Substitutions in a minibinder against a DUF3783 protein

The target was the DUF3783 domain-containing protein of Neglectibacter timonensis: MSVPTILLYEIDPQKESRLKLLCLALKIKVRQVKKEEYQETLAALCGMEPLLGGLYSGSELGEEMLVMANFPTRLLEAFLQKYRRKKLAPIALKAVLTETNLRWDSLQLHEELKREHEEMHGVEKG

The starting design was a 91-residue minibinder: MSLEEKVKKEVSKVVRKQFQDDSLELELLAMMLPEEAPKDRKTVPGLFRVRKPGSELDINMTVRIPKAFVEAIKKDQPPSGENIMQFIHKN

The two are predicted to dock like this:
Amino acid sequence: MSVPTILLYEIDPQKESRLKLLCLALKIKVRQVKKEEYQETLAALCGMEPLLGGLYSGSELGEEMLVMANFPTRLLEAFLQKYRRKKLAPIALKAVLTETNLRWDSLQLHEELKREHEEMHGVEKG
Amino acid sequence: MSLEEKVKKEVSKVVRKQFQDDSLELELLAMMLPEEAPKDRKTVPGLFRVRKPGSELDINMTVRIPKAFVEAIKKDQPPSGENIMQFIHKN
Repeated sequence: MSVPTILLYEIDPQKESRLKLLCLALKIKVRQVKKEEYQETLAALCGMEPLLGGLYSGSELGEEMLVMANFPTRLLEAFLQKYRRKKLAPIALKAVLTETNLRWDSLQLHEELKREHEEMHGVEKG
Repeated sequence: MSLEEKVKKEVSKVVRKQFQDDSLELELLAMMLPEEAPKDRKTVPGLFRVRKPGSELDINMTVRIPKAFVEAIKKDQPPSGENIMQFIHKN
């Protein structure tokens, strides 16, 4: 049975501490992803597979990102409500783990999320 | 049914499965057509509003929809093996 998991990337330390407390209250497993792990698959980072053990030595993402894995609707609702109540600044790059992206690494995900964020701003302004 | 209505129907199935919730309601707010996307992109973006009846859940979600998914829908064929990526906005 898959455990609800959130992956945190380069989050401001004060916000991260508050996020960890929020997740503890909701029984969400938190992983603070280290740069050296950025080439691991998202599935491995979520504990669904063993880590490969590679060491990424390139650049940081340069911004905050989070990934939600194995969230049922009730948990998603509760998380978003508590996030708003805590008045935490938004994290612009948020994704859910899917059958498609679970084999991606964090670098691939970040690049796609940035493109989507930029593209969706263009679509919305239409 | 229009292409957009068919796409919404099929994407709704994927999103409901992802969140294990058959009650989720999706509204397609905007979508790029496959012919409008760069040739080197295998997906097109779709912006959806996702709600749950009886709940305060009301979010916008971007879904990357594979061009092949859209093409299957145009041919009234069931799409599968979806390369869908999602992220969540506040409304």

The site included a target strand carrying Lys94 and Val96, and the loop after it, from Leu97 to Trp104. Nearby lay Met68 and a helix bearing Thr73, Leu76, Glu77 and Leu80. Another helical stretch presented Glu112, Glu116, Glu119 and Met120. All structures and binding effects described here were computed, not measured.

The first mutant had glutamate in place of Asp21 and leucine in place of Met85, both in binder loops. Asp21 had hydrogen-bonded to target Thr73, and Met85 had rested against target Trp104 and Glu112. With these substitutions, binding was predicted to be poorer. No reliable complex emerged to show which was responsible, and both were dropped.

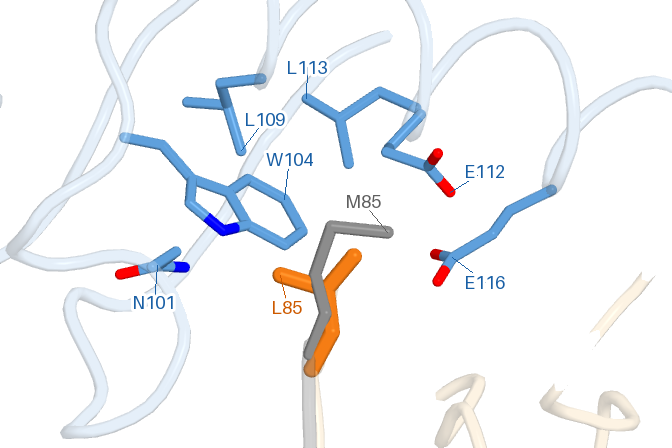
Leucine (orange) in place of Met85 (gray), with target residues including Trp104, Glu112 and Leu113 (blue). Throughout, dashed lines are the polar contacts of just the one model drawn; the text follows the consensus of the predictions, so the two can differ.

Next came asparagine in place of Phe19, a first-helix residue touching target Leu76, and phenylalanine in place of Gln86, whose fourth-strand backbone paired with target Val96. Affinity was estimated to be far lower than the starting design's. The binder could not be placed with confidence, leaving the cause open.

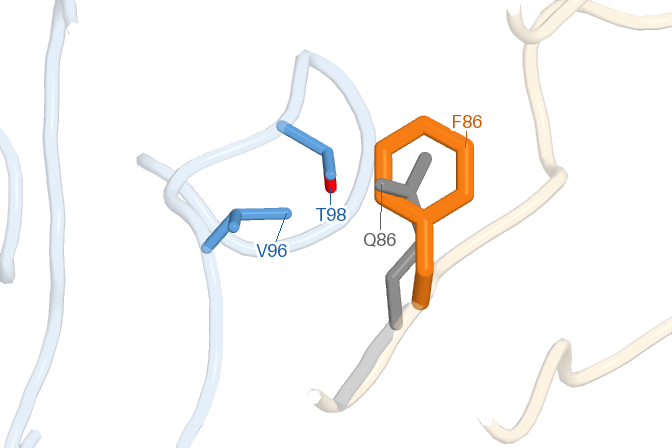
Phenylalanine in place of Gln86, with target Val96 and Thr98.

Histidine in place of Gln18 was paired with asparagine in place of Ile84. Helical Gln18 had hydrogen-bonded to the backbone of target Leu97, and the loop backbone of Ile84 to target Thr98 and Thr100. In the model, this mutant looked like an improvement, and it became the working design. His18 lay against target Val96 and Thr98, while Asn84 kept the Thr100 bond and binder Met85 took over the one to Thr98. The ring's packing may have helped, though neither substitution was tested alone.

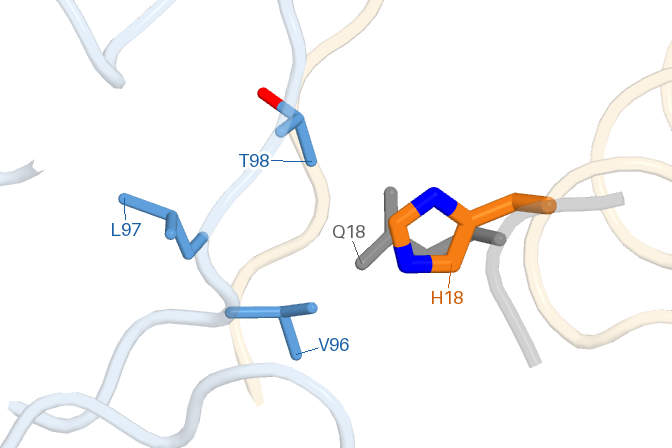
Histidine in place of Gln18, with target Val96, Leu97 and Thr98.

Glutamate went in place of Arg41, a loop residue that lay against target Arg115 and formed salt bridges with Glu112 and Glu119. With this change, binding was expected to be far poorer. No dependable pose was found. Reversing the charge probably turned attraction to those glutamates into repulsion.

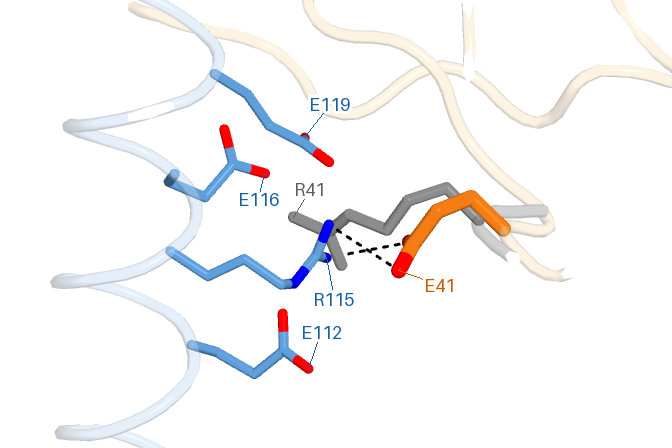
Glutamate in place of Arg41, with target Glu112, Arg115, Glu116 and Glu119.

Histidine in place of the same Arg41 was combined with phenylalanine in place of Leu57, a loop residue touching target Leu76 and Glu77. Estimated affinity fell far below the working design's, and the pose was uncertain. Histidine, short and mostly neutral, would probably lose the salt bridges, although the phenylalanine could also have contributed.

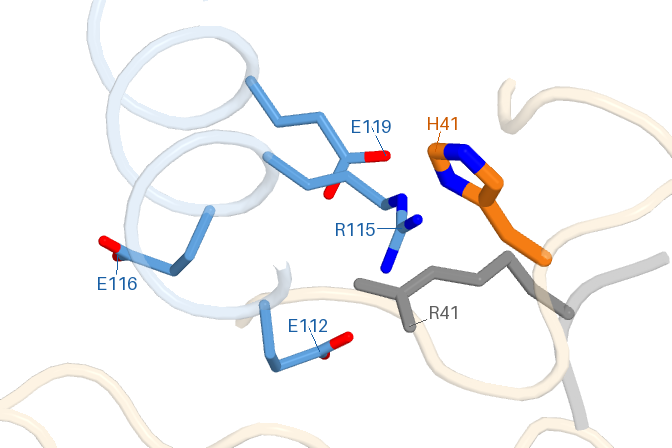
Histidine in place of Arg41, with target Glu112, Arg115, Glu116 and Glu119.

Methionine was put in place of Arg64, which had formed salt bridges from the third strand to target Glu116 and Glu119. This looked like a large gain in predicted binding and was carried forward. Met64 packed against Glu116, and binder Pro45 gained contact with Glu119. Exposed salt bridges often barely repay the cost of shedding water, so packing may have been worth more here.

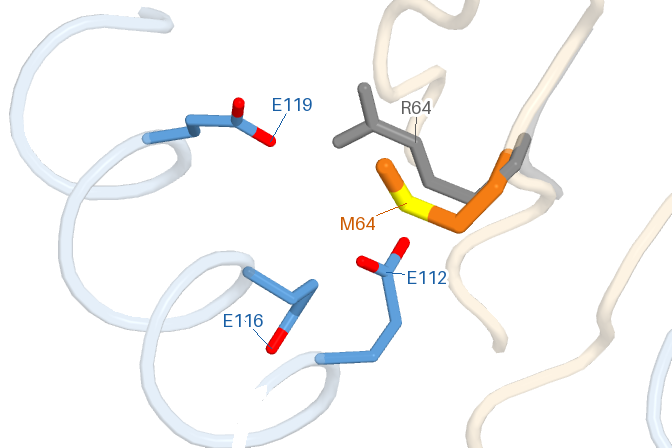
Methionine in place of Arg64, with target Glu112, Glu116 and Glu119.

The next mutant had valine in place of Met85 and aspartate in place of Lys90, flanking the fourth strand. The Met85 backbone had bonded to target Thr98 and Thr100, and Lys90 had paired with target Glu116. With both made, binding was predicted to weaken. Val85 only grazed the target, and Asp90 paired with target Lys94 instead. Losing either the backbone bonds or the Glu116 bridge could explain the decline.

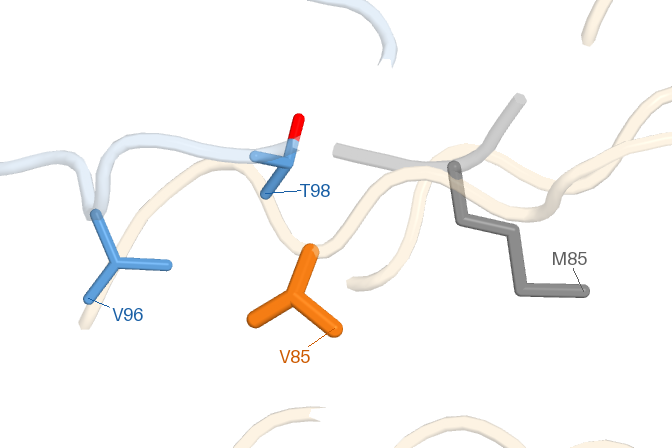
Valine in place of Met85, with target Val96 and Thr98, the old binder laid onto the new pose.

Asparagine in place of Glu56 came with leucine in place of His89. Glu56, in a loop, had hydrogen-bonded to target Glu77 and Gln81, while fourth-strand His89 had touched target Met68, Leu80 and Lys94. Affinity was estimated to be higher, and both substitutions joined the working design. Side-chain hydrogen bonds to Gln81 and Lys94 disappeared, but the backbone bonds held, and binder Leu57 added one to Glu77. Leucine plausibly suited the greasy Met68 and Leu80 patch, though Asn56 may have shared the credit.

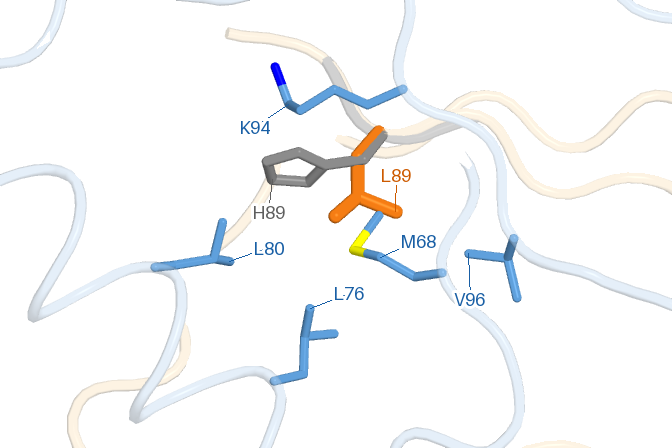
Leucine in place of His89, with target Met68, Leu80 and Lys94.

In the third strand, serine went in place of Ile59 and tyrosine in place of Thr62. Ile59 had brushed target Leu76 and Leu80, while Thr62 had hydrogen-bonded to target Glu116 and touched Met120. The model suggested a large step backward. Tyr62 kept Met120 but traded Glu116 for Glu124, and binder Leu47 lost Met120. The ring may have crowded its neighbours, or serine may have loosened the strand's packing.

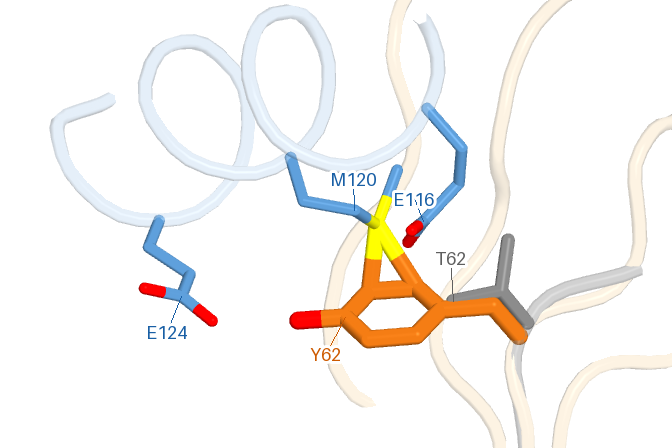
Tyrosine in place of Thr62, with target Glu116, Met120 and Glu124.

Serine was then put in place of both Leu57 and Phe87. Leu57 had lain against target Leu76 and Glu77. Phe87 had covered target Val96 and Thr98, and by now made the backbone pairing originally held by Gln86. With the two serines, binding was expected to be far poorer. No trustworthy pose resulted, perhaps because two separate patches had lost hydrophobic cover.

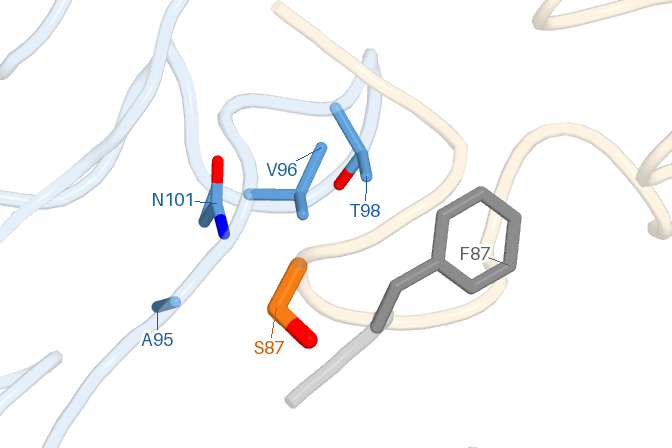
Serine in place of Phe87, laid onto the earlier design's pose, with target Val96 and Thr98.

Another mutant carried arginine in place of Thr62, the partner of target Glu116 and Met120, and proline in place of Leu89, whose backbone paired with target Lys94. Its estimated affinity was far below the working design's. Arg62 formed a salt bridge with Glu116, but Pro89 lost Lys94 and Leu80. Proline has no amide hydrogen for strand pairing, making it a likely but unproven cause.

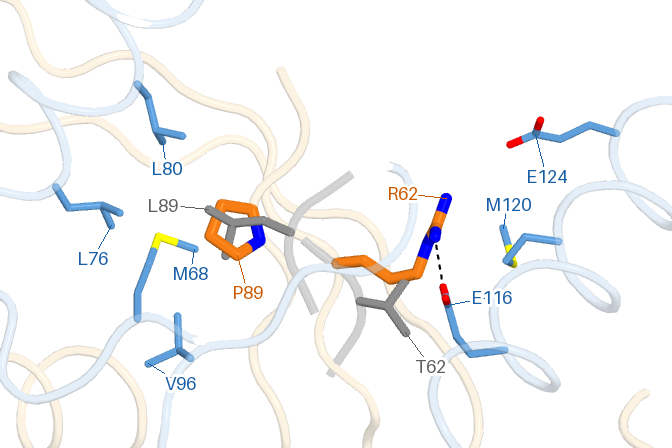
Proline in place of Leu89 and arginine in place of Thr62, with target Met68, Val96, Glu116 and Met120.

Leucine in place of Thr62 was tried with glutamate in place of Met85. The old residues had hydrogen-bonded to target Glu116 and to the target's Thr98 loop, respectively. Computationally, this looked like a major setback, with no well-defined complex. Leucine lacks threonine's hydroxyl, and glutamate added negative charge near an acidic surface, so either might have hurt.

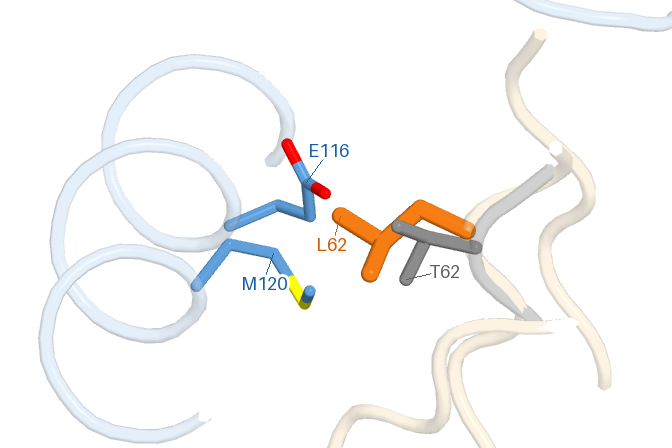
Leucine in place of Thr62, laid onto the earlier design's pose, with target Glu116 and Met120.

Asparagine went in place of Gln86, which had touched target Thr100 and Trp104 and hydrogen-bonded to Asn101 and Glu112. With this substitution, binding was predicted to be comparable, and Gln86 stayed. The shorter amide kept the packing and exchanged Glu112 for Thr98, apparently an even trade.

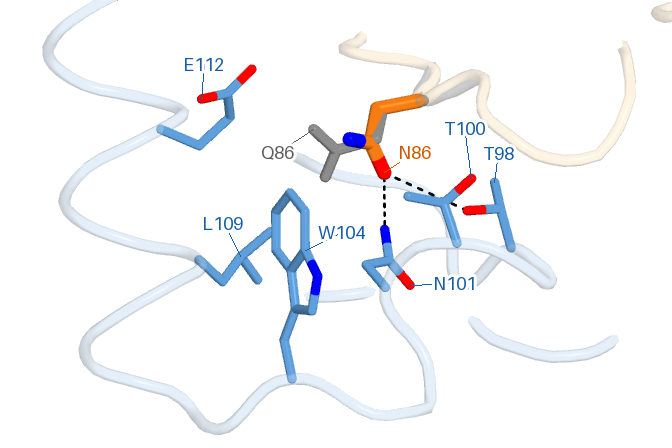
Asparagine in place of Gln86, with target Thr98, Asn101, Trp104 and Glu112.

Arginine was put in place of both Ala30, a first-strand residue just reaching target Val123, and Met64, which lay against target Glu116. Affinity was estimated to be close to that of the working design, which was retained. Arg30 packed against Val123, and Arg64 bridged to target Glu112 and Glu119. Given methionine's earlier advantage, Arg30 may have offset a loss, but the contacts did not settle this.

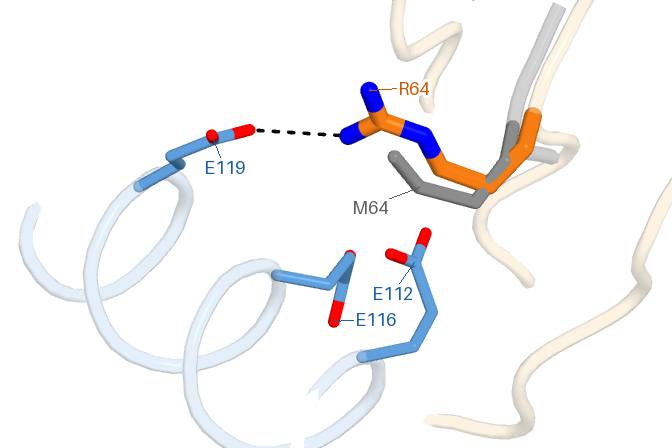
Arginine in place of Met64, with target Glu112, Glu116 and Glu119.

Leucine in place of Met32, a loop residue touching target Glu119 and Val123, accompanied methionine in place of Gln86, the partner of target Asn101 and Glu112. The prediction looked like a wash, and neither was kept. Leu32 retained only Val123, while Met86 lay against target Trp104, Glu112 and Leu113. Nonpolar packing may have made up for the lost hydrogen bonds.

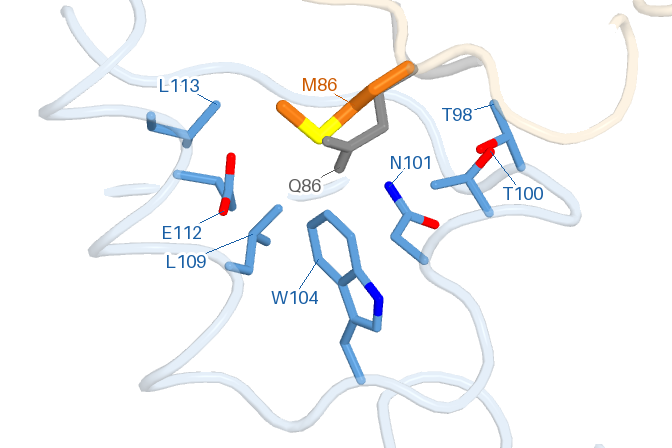
Methionine in place of Gln86, with target Trp104, Glu112 and Leu113.

Phenylalanine was tested in place of Leu89, which had nestled against target Met68, Leu80 and Lys94. With this change, binding was expected to be poorer. Phe89 kept the backbone pairing but left Leu80 for Leu76 and Val96, suggesting that a flat, bulky ring fitted the patch less well.

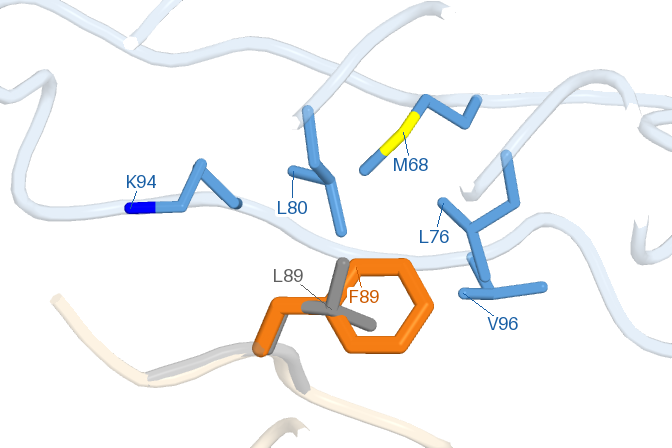
Phenylalanine in place of Leu89, with target Met68, Leu76, Leu80 and Val96.

Tyrosine went in place of both Arg41, the partner of target Glu112 and Glu119, and Leu89, on the target's Met68 patch. Affinity was estimated to be far lower than the working design's. Tyr41 touched target Arg115 and Glu119 without salt bridges, and Tyr89 sat as phenylalanine had. Both changes probably contributed.

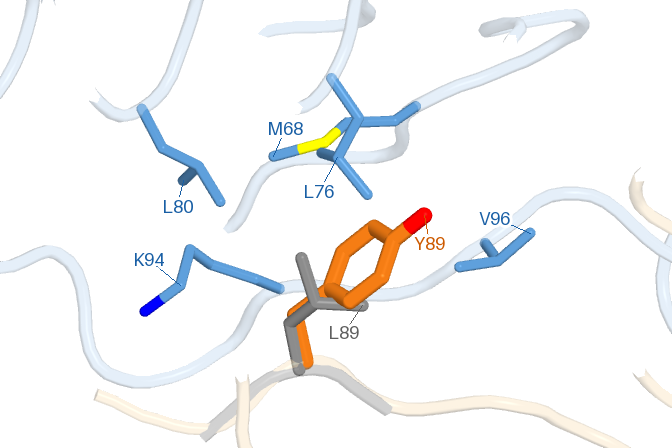
Tyrosine in place of Leu89, with target Met68, Leu76, Leu80 and Val96.

The best design overall carried His18, Asn56, Met64, Asn84 and Leu89, had a confidently modelled interface, and was predicted to bind far better than the start: MSLEEKVKKEVSKVVRKHFQDDSLELELLAMMLPEEAPKDRKTVPGLFRVRKPGSNLDINMTVMIPKAFVEAIKKDQPPSGENNMQFILKN

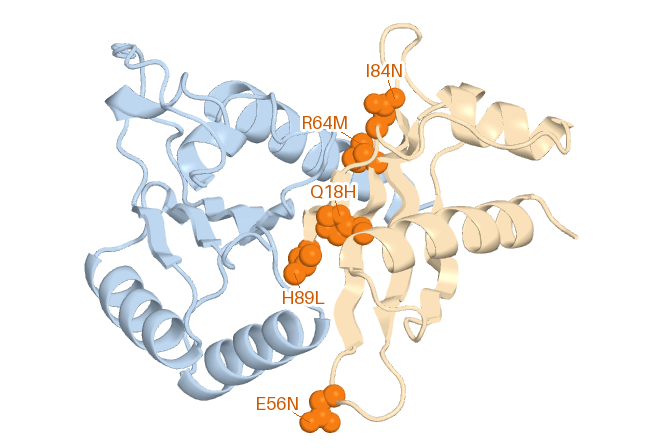
The final complex, with the target pale blue, the binder pale orange and side chains differing from the start as orange spheres.

Overall, the predictions favored a binder whose backbone paired with target Val96 and Lys94 through Phe87 and Leu89, and bonded to target Thr98 and Thr100 through positions 83 to 85. Leucine suited position 89 better than a large aromatic ring. Facing the target's acidic helix, they favored arginine at 41 but uncharged methionine at 64, so positive charge did not help everywhere. Paired substitutions gave less certain support to histidine at 18, small hydrogen-bonding threonine at 62, and hydrophobic Leu57 and Phe87. Position 86 appeared to tolerate either an amide or methionine.

The predictions argued most directly against an acid at binder position 41 and phenylalanine at 89. With the caution due to paired changes, they also discouraged neutral rings at 41, larger side chains at 62, replacing Met85, and proline in the pairing strand.